# Fitting a minibinder to a Pedobacter sigma factor

A lone tryptophan, broad and aromatic, marks the helical binding site on our target, an ECF-subfamily RNA polymerase sigma-70 factor from Pedobacter. The binder is an 80-residue minibinder. All structures and binding effects here are computed, and none is measured by experiment.

Target sequence: MVLRPFYSDGDLLQKIATGDEHAFSLFYYKYNKTVFLFAYRILDDELHAEELMQEVMLKVWMLGDELSNVNNIESYMRVMCRNRCYNKLRQLRREAGKNREATLGWRDESNETEETILLNEAKGLYEKAIAKLPAQQREVYNLCQIQGLKYEEAAKQLNISVLTVQSYMKIALKSVRNTMRNHGGIAAILITLKLF

Starting binder: MSRRRRSSSPEEDASIKKRLRILLVFSEELSPEEQAKVVLFVLRVAQRLGIPVNSRAAIRTARSPPSRFEALLRSILRRI

This is the structural model for those sequences.
């Protein structure tokens, strides 16, 4: 028999909005295969369809009070899933045709995505944050954080003590964090996820 | 034919490690929406590297305190 009460979608969504992890697990179980199959029908790719299903479920988890405006969550998820699938197909087609210097013959100035524009702004902000560092701190930051040298290696290369490298890194990291936080957390994330 | 579950090079693995280390530096500074973006990145990394992850549990960390969120990042970093 049923081991726990049957919850309507409205009940689950209300609980999900308040952060109820068990309600989210029930909702995920109820809908994950449905969303996957819908994405798979459009994308014809198991890995991409799984990714799309996860994005949809994450969006439901994050929407909170906004879900109170949704009359039919299954329809809402289908529309969201379809839109994301078509964006994904557009991205994949663009990647497949990446021999653009020789074959396209024009620049794609008017087709920048919102994500690309945000990434370029985030890169600019990060570069400015690094540029604001005093010269000694900036040099240590570049060697350790950007190039990945261990503190001992940076100390040897710069002919300074390891303690001095540690101190400069502590100050530099704090300054970069403060600059990025003051200009938006989203910028820091986009740089970190897309940089390098 | 035998296919590897991992589809990455040593250079790609190193890049992923670097990104995860940077994210750990900022982890206490992230809003839930920013944590959500990181969770999607983690799920893609796990899929690409063939690391099993409970997707439902990972998604829930997007609204979790930093300690639980960081644990997800560290678990992936150890497996690379």
């Amino acid at each position: 028999m049923v081991l726990r009460p049957f919850y309507s979608d409205g009940d689950l969504l209300q609980k999900i909005a308040t952060g109820d992890e068990h309600a989210f697990s029930l909702f995920y179980y109820k809908y994950n295969k449905t969303v996957f199959l819908f994405a798979y029908r459009i994308l014809d790719d198991e890995l991409h369809a799984e990714e799309l299903m996860q994005e949809v479920m994450l969006k439901v988890w994050m929407l909170g009070d906004e879900l109170s405006n949704v009359n039919n969550i299954e329809s809402y998820m289908r529309v969201m899933c379809r839109n994301r699938c078509y964006n994904k197909l557009r991205q994949l087609r663009r990647e497949a045709g990446k021999n653009r210097e020789a074959t396209l013959g024009w620049r794609d100035e008017s087709n920048e995505t919102e994500e690309t524009i945000l990434l370029n702004e985030a890169k600019g902000l990060y570069e400015k944050a690094i540029a604001k560092l005093p010269a000694q701190q900036r040099e240590v930051y570049n060697l350790c954080q950007i190039q990945g040298l261990k503190y001992e290696e940076a100390a040897k290369q710069l002919n300074i003590s390891v303690l001095t490298v540690q101190s400069y890194m502590k100050i530099a990291l704090k300054s970069v964090r403060n600059t990025m936080r003051n200009h938006g957390g989203i910028a820091a994330i986009l740089i970190t996820l897309k940089l390098f | 034919m035998s296919r590897r579950r991992r589809s990455s090079s040593p250079e790609e693995d190193a890049s992923i490690k670097k990104r995860l280390r940077i994210l750990l530096v900022f982890s206490e500074e992230l809003s839930p929406e920013e944590q959500a973006k990181v969770v999607l990145f983690v799920l893609r990394v796990a899929q690409r590297l063939g690391i099993p992850v409970n997707s439902r549990a990972a998604i829930r960390t997007a609204r979790s305190p930093p300690s639980r969120f960081e644990a997800l990042l560290r678990s992936i970093l150890r497996r690379i």

Each candidate makes replacements in the incumbent, the best binder so far, and is compared with it.

## 1. A62→G

A62, in binder helix 3, grazes target L58, W61 and M62. My read on A62→G is a large predicted loss of affinity, so it is dropped. No reliable pose emerges. Such slight contacts explain little, but glycine's flexibility may unsettle the helix.

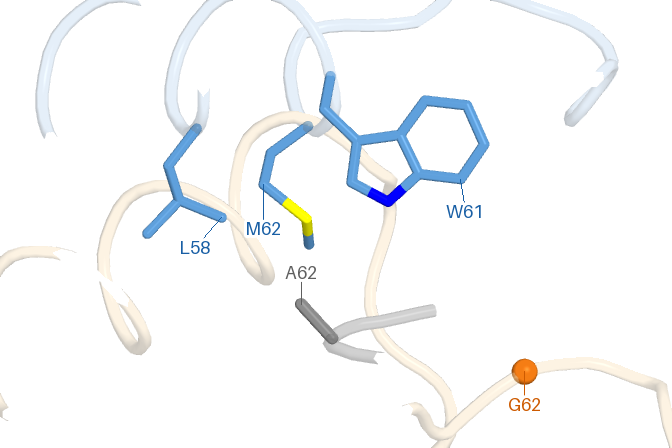
A62→G beside target L58, W61 and M62, with the old side chain gray, the new one orange and target residues blue. Each close-up shows one of several predicted models, with close polar atoms joined by dashes; the text goes by what most predictions agree on, which may be fewer bonds.

## 2. I22→F, E29→I, E34→M

In helix 1, I22 brushes target Q145 and T192, and E29 forms a salt bridge with target R181. E34, in helix 2, rests against target I186. The model suggests that these replacements leave recognition essentially unchanged, so the incumbent stays.

F22 reaches target Y126, M34 adds target I189, and I29 lies against R181 without pairing charges. Binder R19 loses target L193. Added packing may offset lost polar bonds.

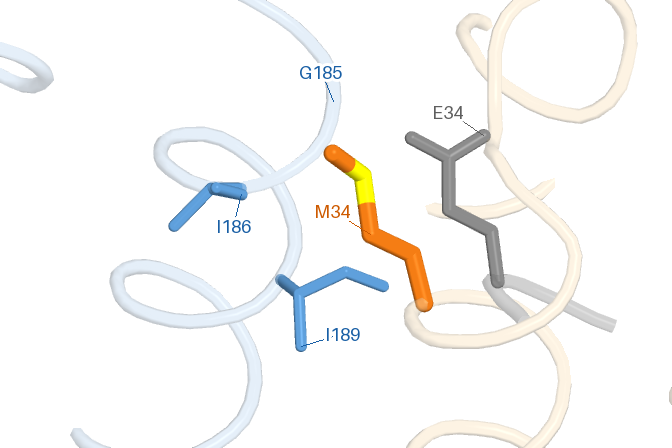
E34→M with target G185, I186 and I189.

## 3. L40→V

L40, in helix 2, packs against target E55 and L58. Set against the incumbent, L40→V is about equal in predicted binding and is not kept. The shorter valine only skims both partners, and binder R19 and L23 release target L193. These contacts appear dispensable here.

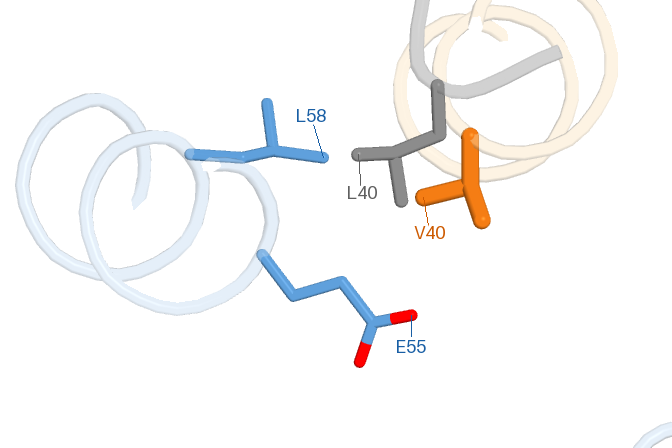
L40→V with target E55 and L58.

## 4. S15→D, R56→Y, R63→L

S15, in helix 1, hydrogen-bonds to the backbone of target F196. In helix 3, R56 lies on target F24, S25 and Y28, while R63 covers target W61 and M62 and bonds to the backbones of target I16, A17 and W61. This candidate roughly matches the incumbent in predicted binding and is set aside.

D15 merely grazes target L195, and L63 keeps the packing without the hydrogen bonds. Y56 adds target Y29 and a bond to the backbone of target E21. Gains and losses may cancel.

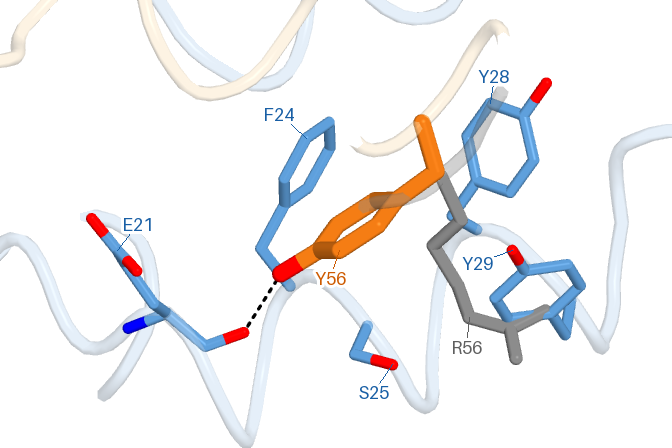
R56→Y with target E21, F24, S25, Y28 and Y29.

## 5. E29→Q, K37→V, I59→V

E29 pairs with target R181, and K37, in helix 2, has no steady partner. I59, in helix 3, nestles among target F24, Q54, L58 and W61. I read this trio as a large predicted loss of affinity, and it is discarded.

The candidate has no dependable pose. Because the E29 charge was removed earlier without net cost, suspicion leans toward the other two replacements, though neither is isolated.

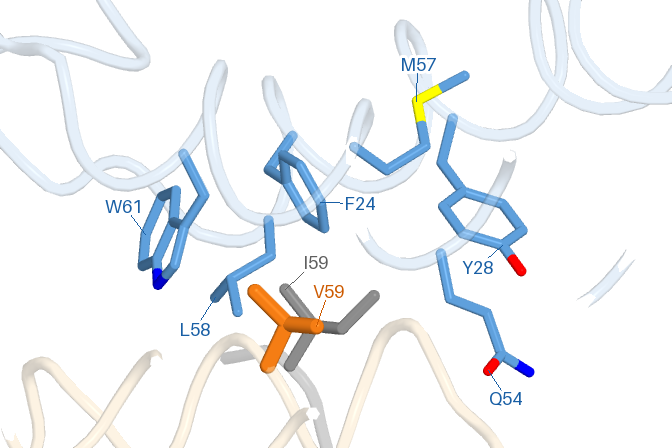
I59→V amid target F24, Q54, L58 and W61.

## 6. L43→I

L43, in helix 2, leans on target Q54. The model suggests that L43→I severely hinders recognition, so leucine stays. No credible complex forms. Isoleucine is the same size but branches nearer the backbone, which may suit this helix or its packing poorly.

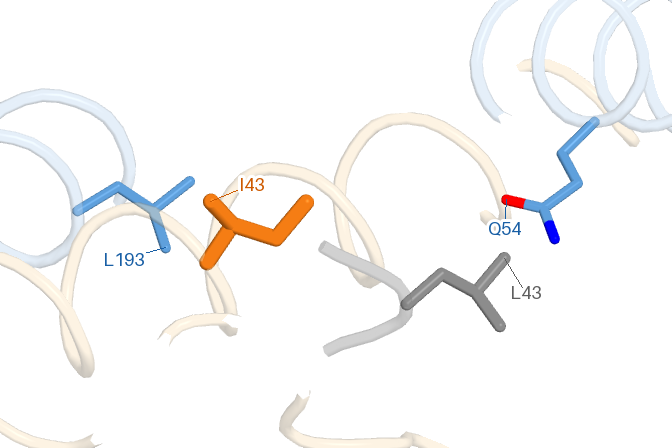
L43→I near target Q54 and L193.

## 7. Q47→R

Q47, in helix 2, packs against target L47 and hydrogen-bonds to its backbone. Beside the incumbent, Q47→R is far inferior in predicted binding and is dropped. It yields no trustworthy pose, and the contacts do not explain why.

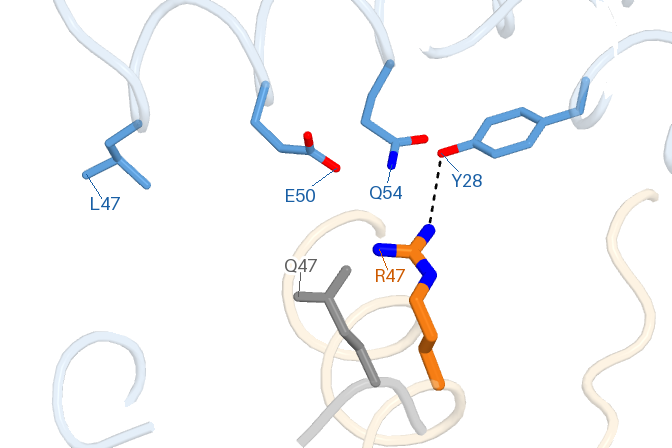
Q47→R with target Y28, L47, E50 and Q54.

## 8. R44→Y

R44, in helix 2, forms salt bridges with target E51 and E55. The binder carrying R44→Y is predicted to underperform the incumbent badly, so arginine remains. No settled pose appears. Neutral tyrosine cannot balance two carboxylates, a likely reason for the loss.

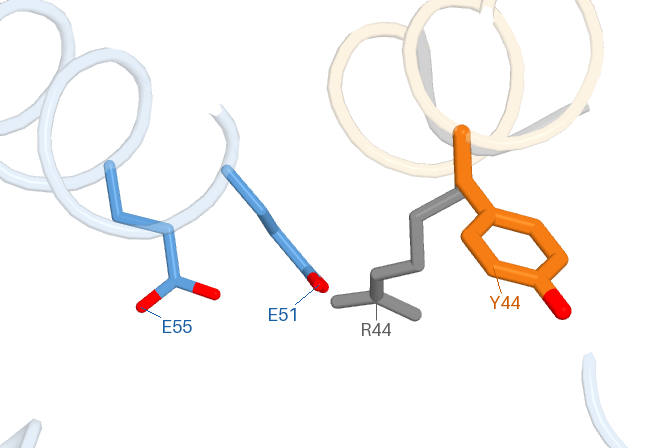
R44→Y facing target E51 and E55.

## 9. E34→H, Q47→F, A62→M

E34 touches target I186, Q47 bonds to target L47, and A62 sits lightly against target L58, W61 and M62. My reading is a steep fall in predicted affinity, and the incumbent stands. The pose is uncertain. Methionine may crowd position 62, or phenylalanine may miss glutamine's hydrogen bond, but the effects cannot be separated.

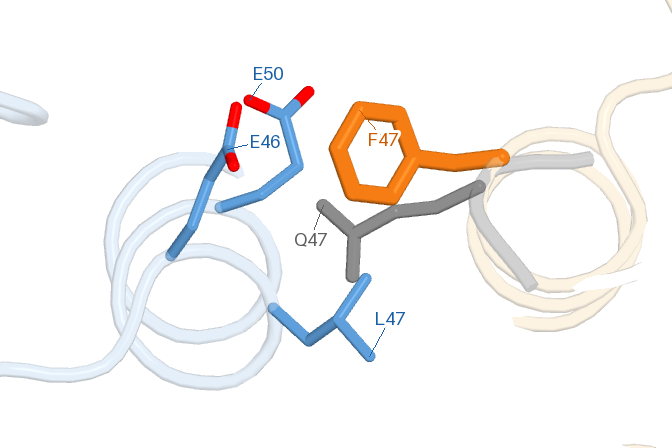
Q47→F with target E46, L47 and E50.

## 10. F26→M

F26, in helix 1, packs against target R177. The model suggests that F26→M enhances recognition, and this candidate becomes the incumbent.

M26 keeps R177 and adds target M180, R181 and I186. A flexible chain probably follows this surface more closely than a rigid ring can. Nearby, binder S15 and K18 engage target K123, and K18 pairs with target E127, while binder R19 and L23 leave target L193.

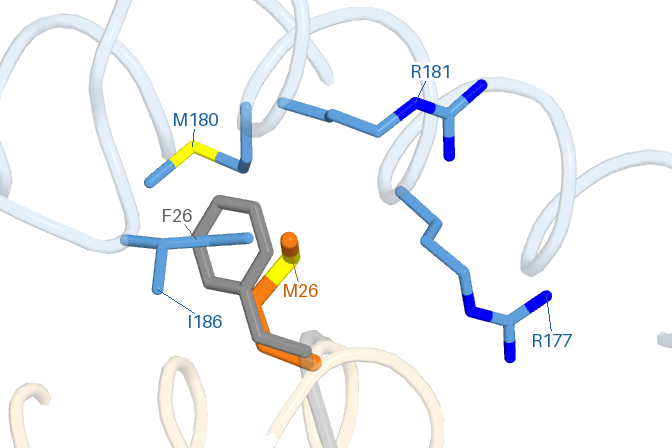
F26→M with target R177, M180, R181 and I186.

## 11. L24→I, R48→T, A62→H

L24, in helix 1, brushes target Q145, and R48, in helix 2, lies against target F196. A62 still grazes the target W61 patch. Compared with the new incumbent, this candidate is far inferior in predicted binding and is discarded.

No reliable pose results. Every candidate that replaces A62 has fared poorly, although only glycine was tested alone.

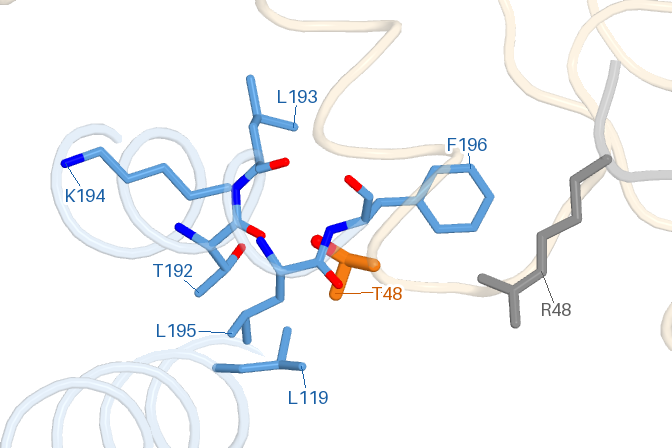
R48→T near target L119, T192, L193 and F196.

## 12. V25→Y, Q47→D, I59→E

V25, in helix 1, packs against target L173 and V176. Q47 contacts target L47 and E51, and I59 sits among target F24, Q54, M57, L58 and W61. This combination is predicted to bind much more weakly than the incumbent and is dropped.

It finds no convincing pose. Any replacement could contribute: tyrosine adds bulk, aspartate approaches an acidic neighbor, and glutamate brings charge into a largely nonpolar pocket.

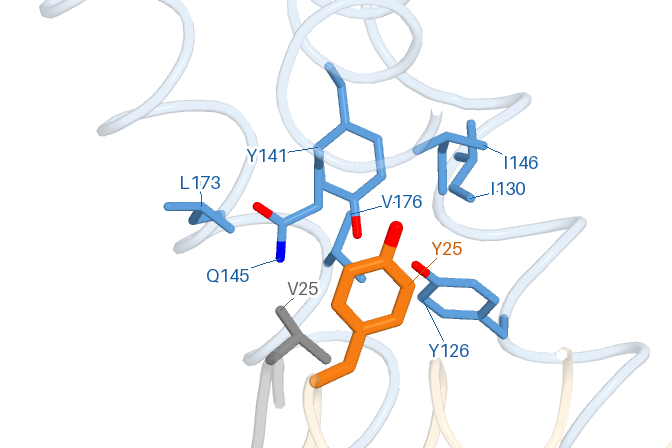
V25→Y among target Y126, Y141, L173 and V176.

## 13. I22→L, E34→D, R48→I

In the incumbent, I22 packs against target Y126, M180 and I189, E34 against target L190, and R48 against target F196. I read these replacements as a large predicted loss of affinity, so none is kept.

The binder shifts, and all three new residues lack steady partners. Binder S15 also loses target K123, and binder R21 loses target Y126 and I146. Which replacement drives the shift is unclear.

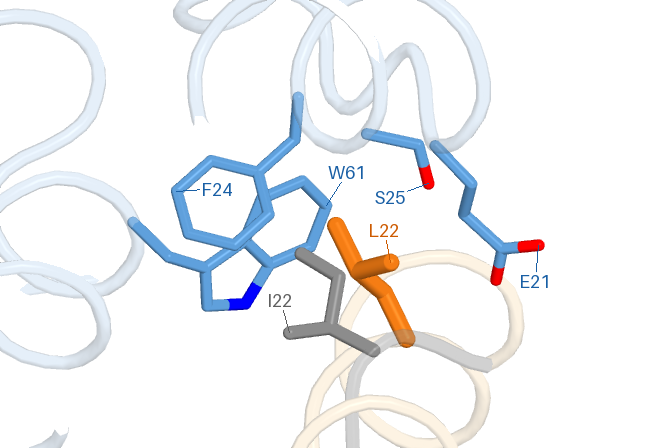
I22→L with target E21, F24, S25 and W61.

## 14. R19→A

R19, in helix 1, lies along target L119 and I189 and bonds to the backbone of target T192. The model suggests that R19→A makes little difference to recognition, and the incumbent stays. Alanine only grazes I189, so arginine's charge and hydrogen bond seem to add little net benefit.

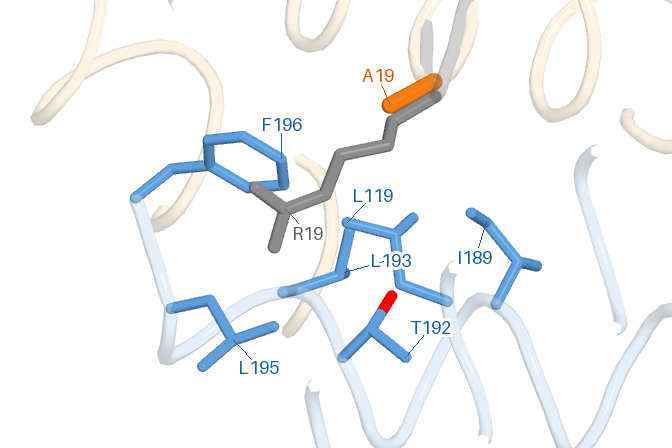
R19→A near target L119, I189, T192 and F196.

## 15. R19→I, Q47→R, R60→L

R19 contacts target L119, I189 and T192, and Q47 contacts target L47 and E51. R60, in helix 3, packs against target F24 and W61, pairs with target E21 and bonds to target S25. Set against the incumbent, this candidate is superior in predicted binding and takes its place.

I19 packs against target L119, I189 and F196, a nonpolar group that plausibly suits it. R47 retains its packing and hydrogen-bonds to target Q54. L60 keeps the packing but gives up the salt bridge and the S25 bond. No replacement earns sole credit. Q47→R fared badly alone in the starting binder, so its effect may depend on the other replacements.

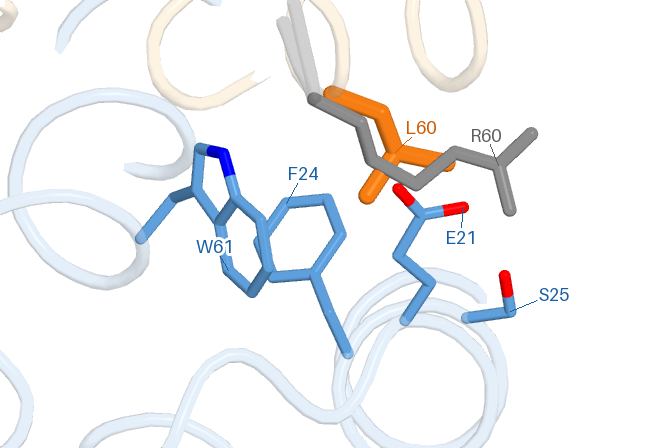
R60→L with target E21, F24, S25 and W61.

## The resulting binder

The best design carries R19→I, F26→M, Q47→R and R60→L. Its modelled interface is confident, and its predicted binding is far better than that of the starting binder.

Final sequence: MSRRRRSSSPEEDASIKKILRILLVMSEELSPEEQAKVVLFVLRVARRLGIPVNSRAAILTARSPPSRFEALLRSILRRI

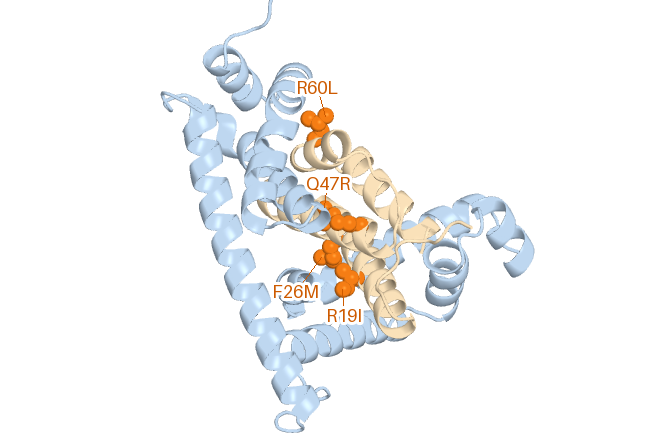
The final complex, with the target pale blue, the binder pale orange and the replaced side chains as orange spheres.

## What the target wants

Along binder helix 1, the predictions favor nonpolar side chains at 19, 22, 25 and 26, facing target L119, Y126, V176, M180 and I189. Flexible methionine at 26 is the only improvement traced to a single replacement.

In helix 2, they favor a positive R44 beside target E51 and leucine at 43 against target Q54. The best design also keeps binder F41 and R48 against target F196, while arginine at 47 is favored only in combination. In helix 3, alanine at 62 and the packing of I59 and L60 appear to suit the patch around target W61.

The predictions argue against glycine at 62, isoleucine at 43 and tyrosine at 44. Less certainly, they discourage bulk at 25 or 62, a smaller or charged residue at 59, and loss of arginine at 48.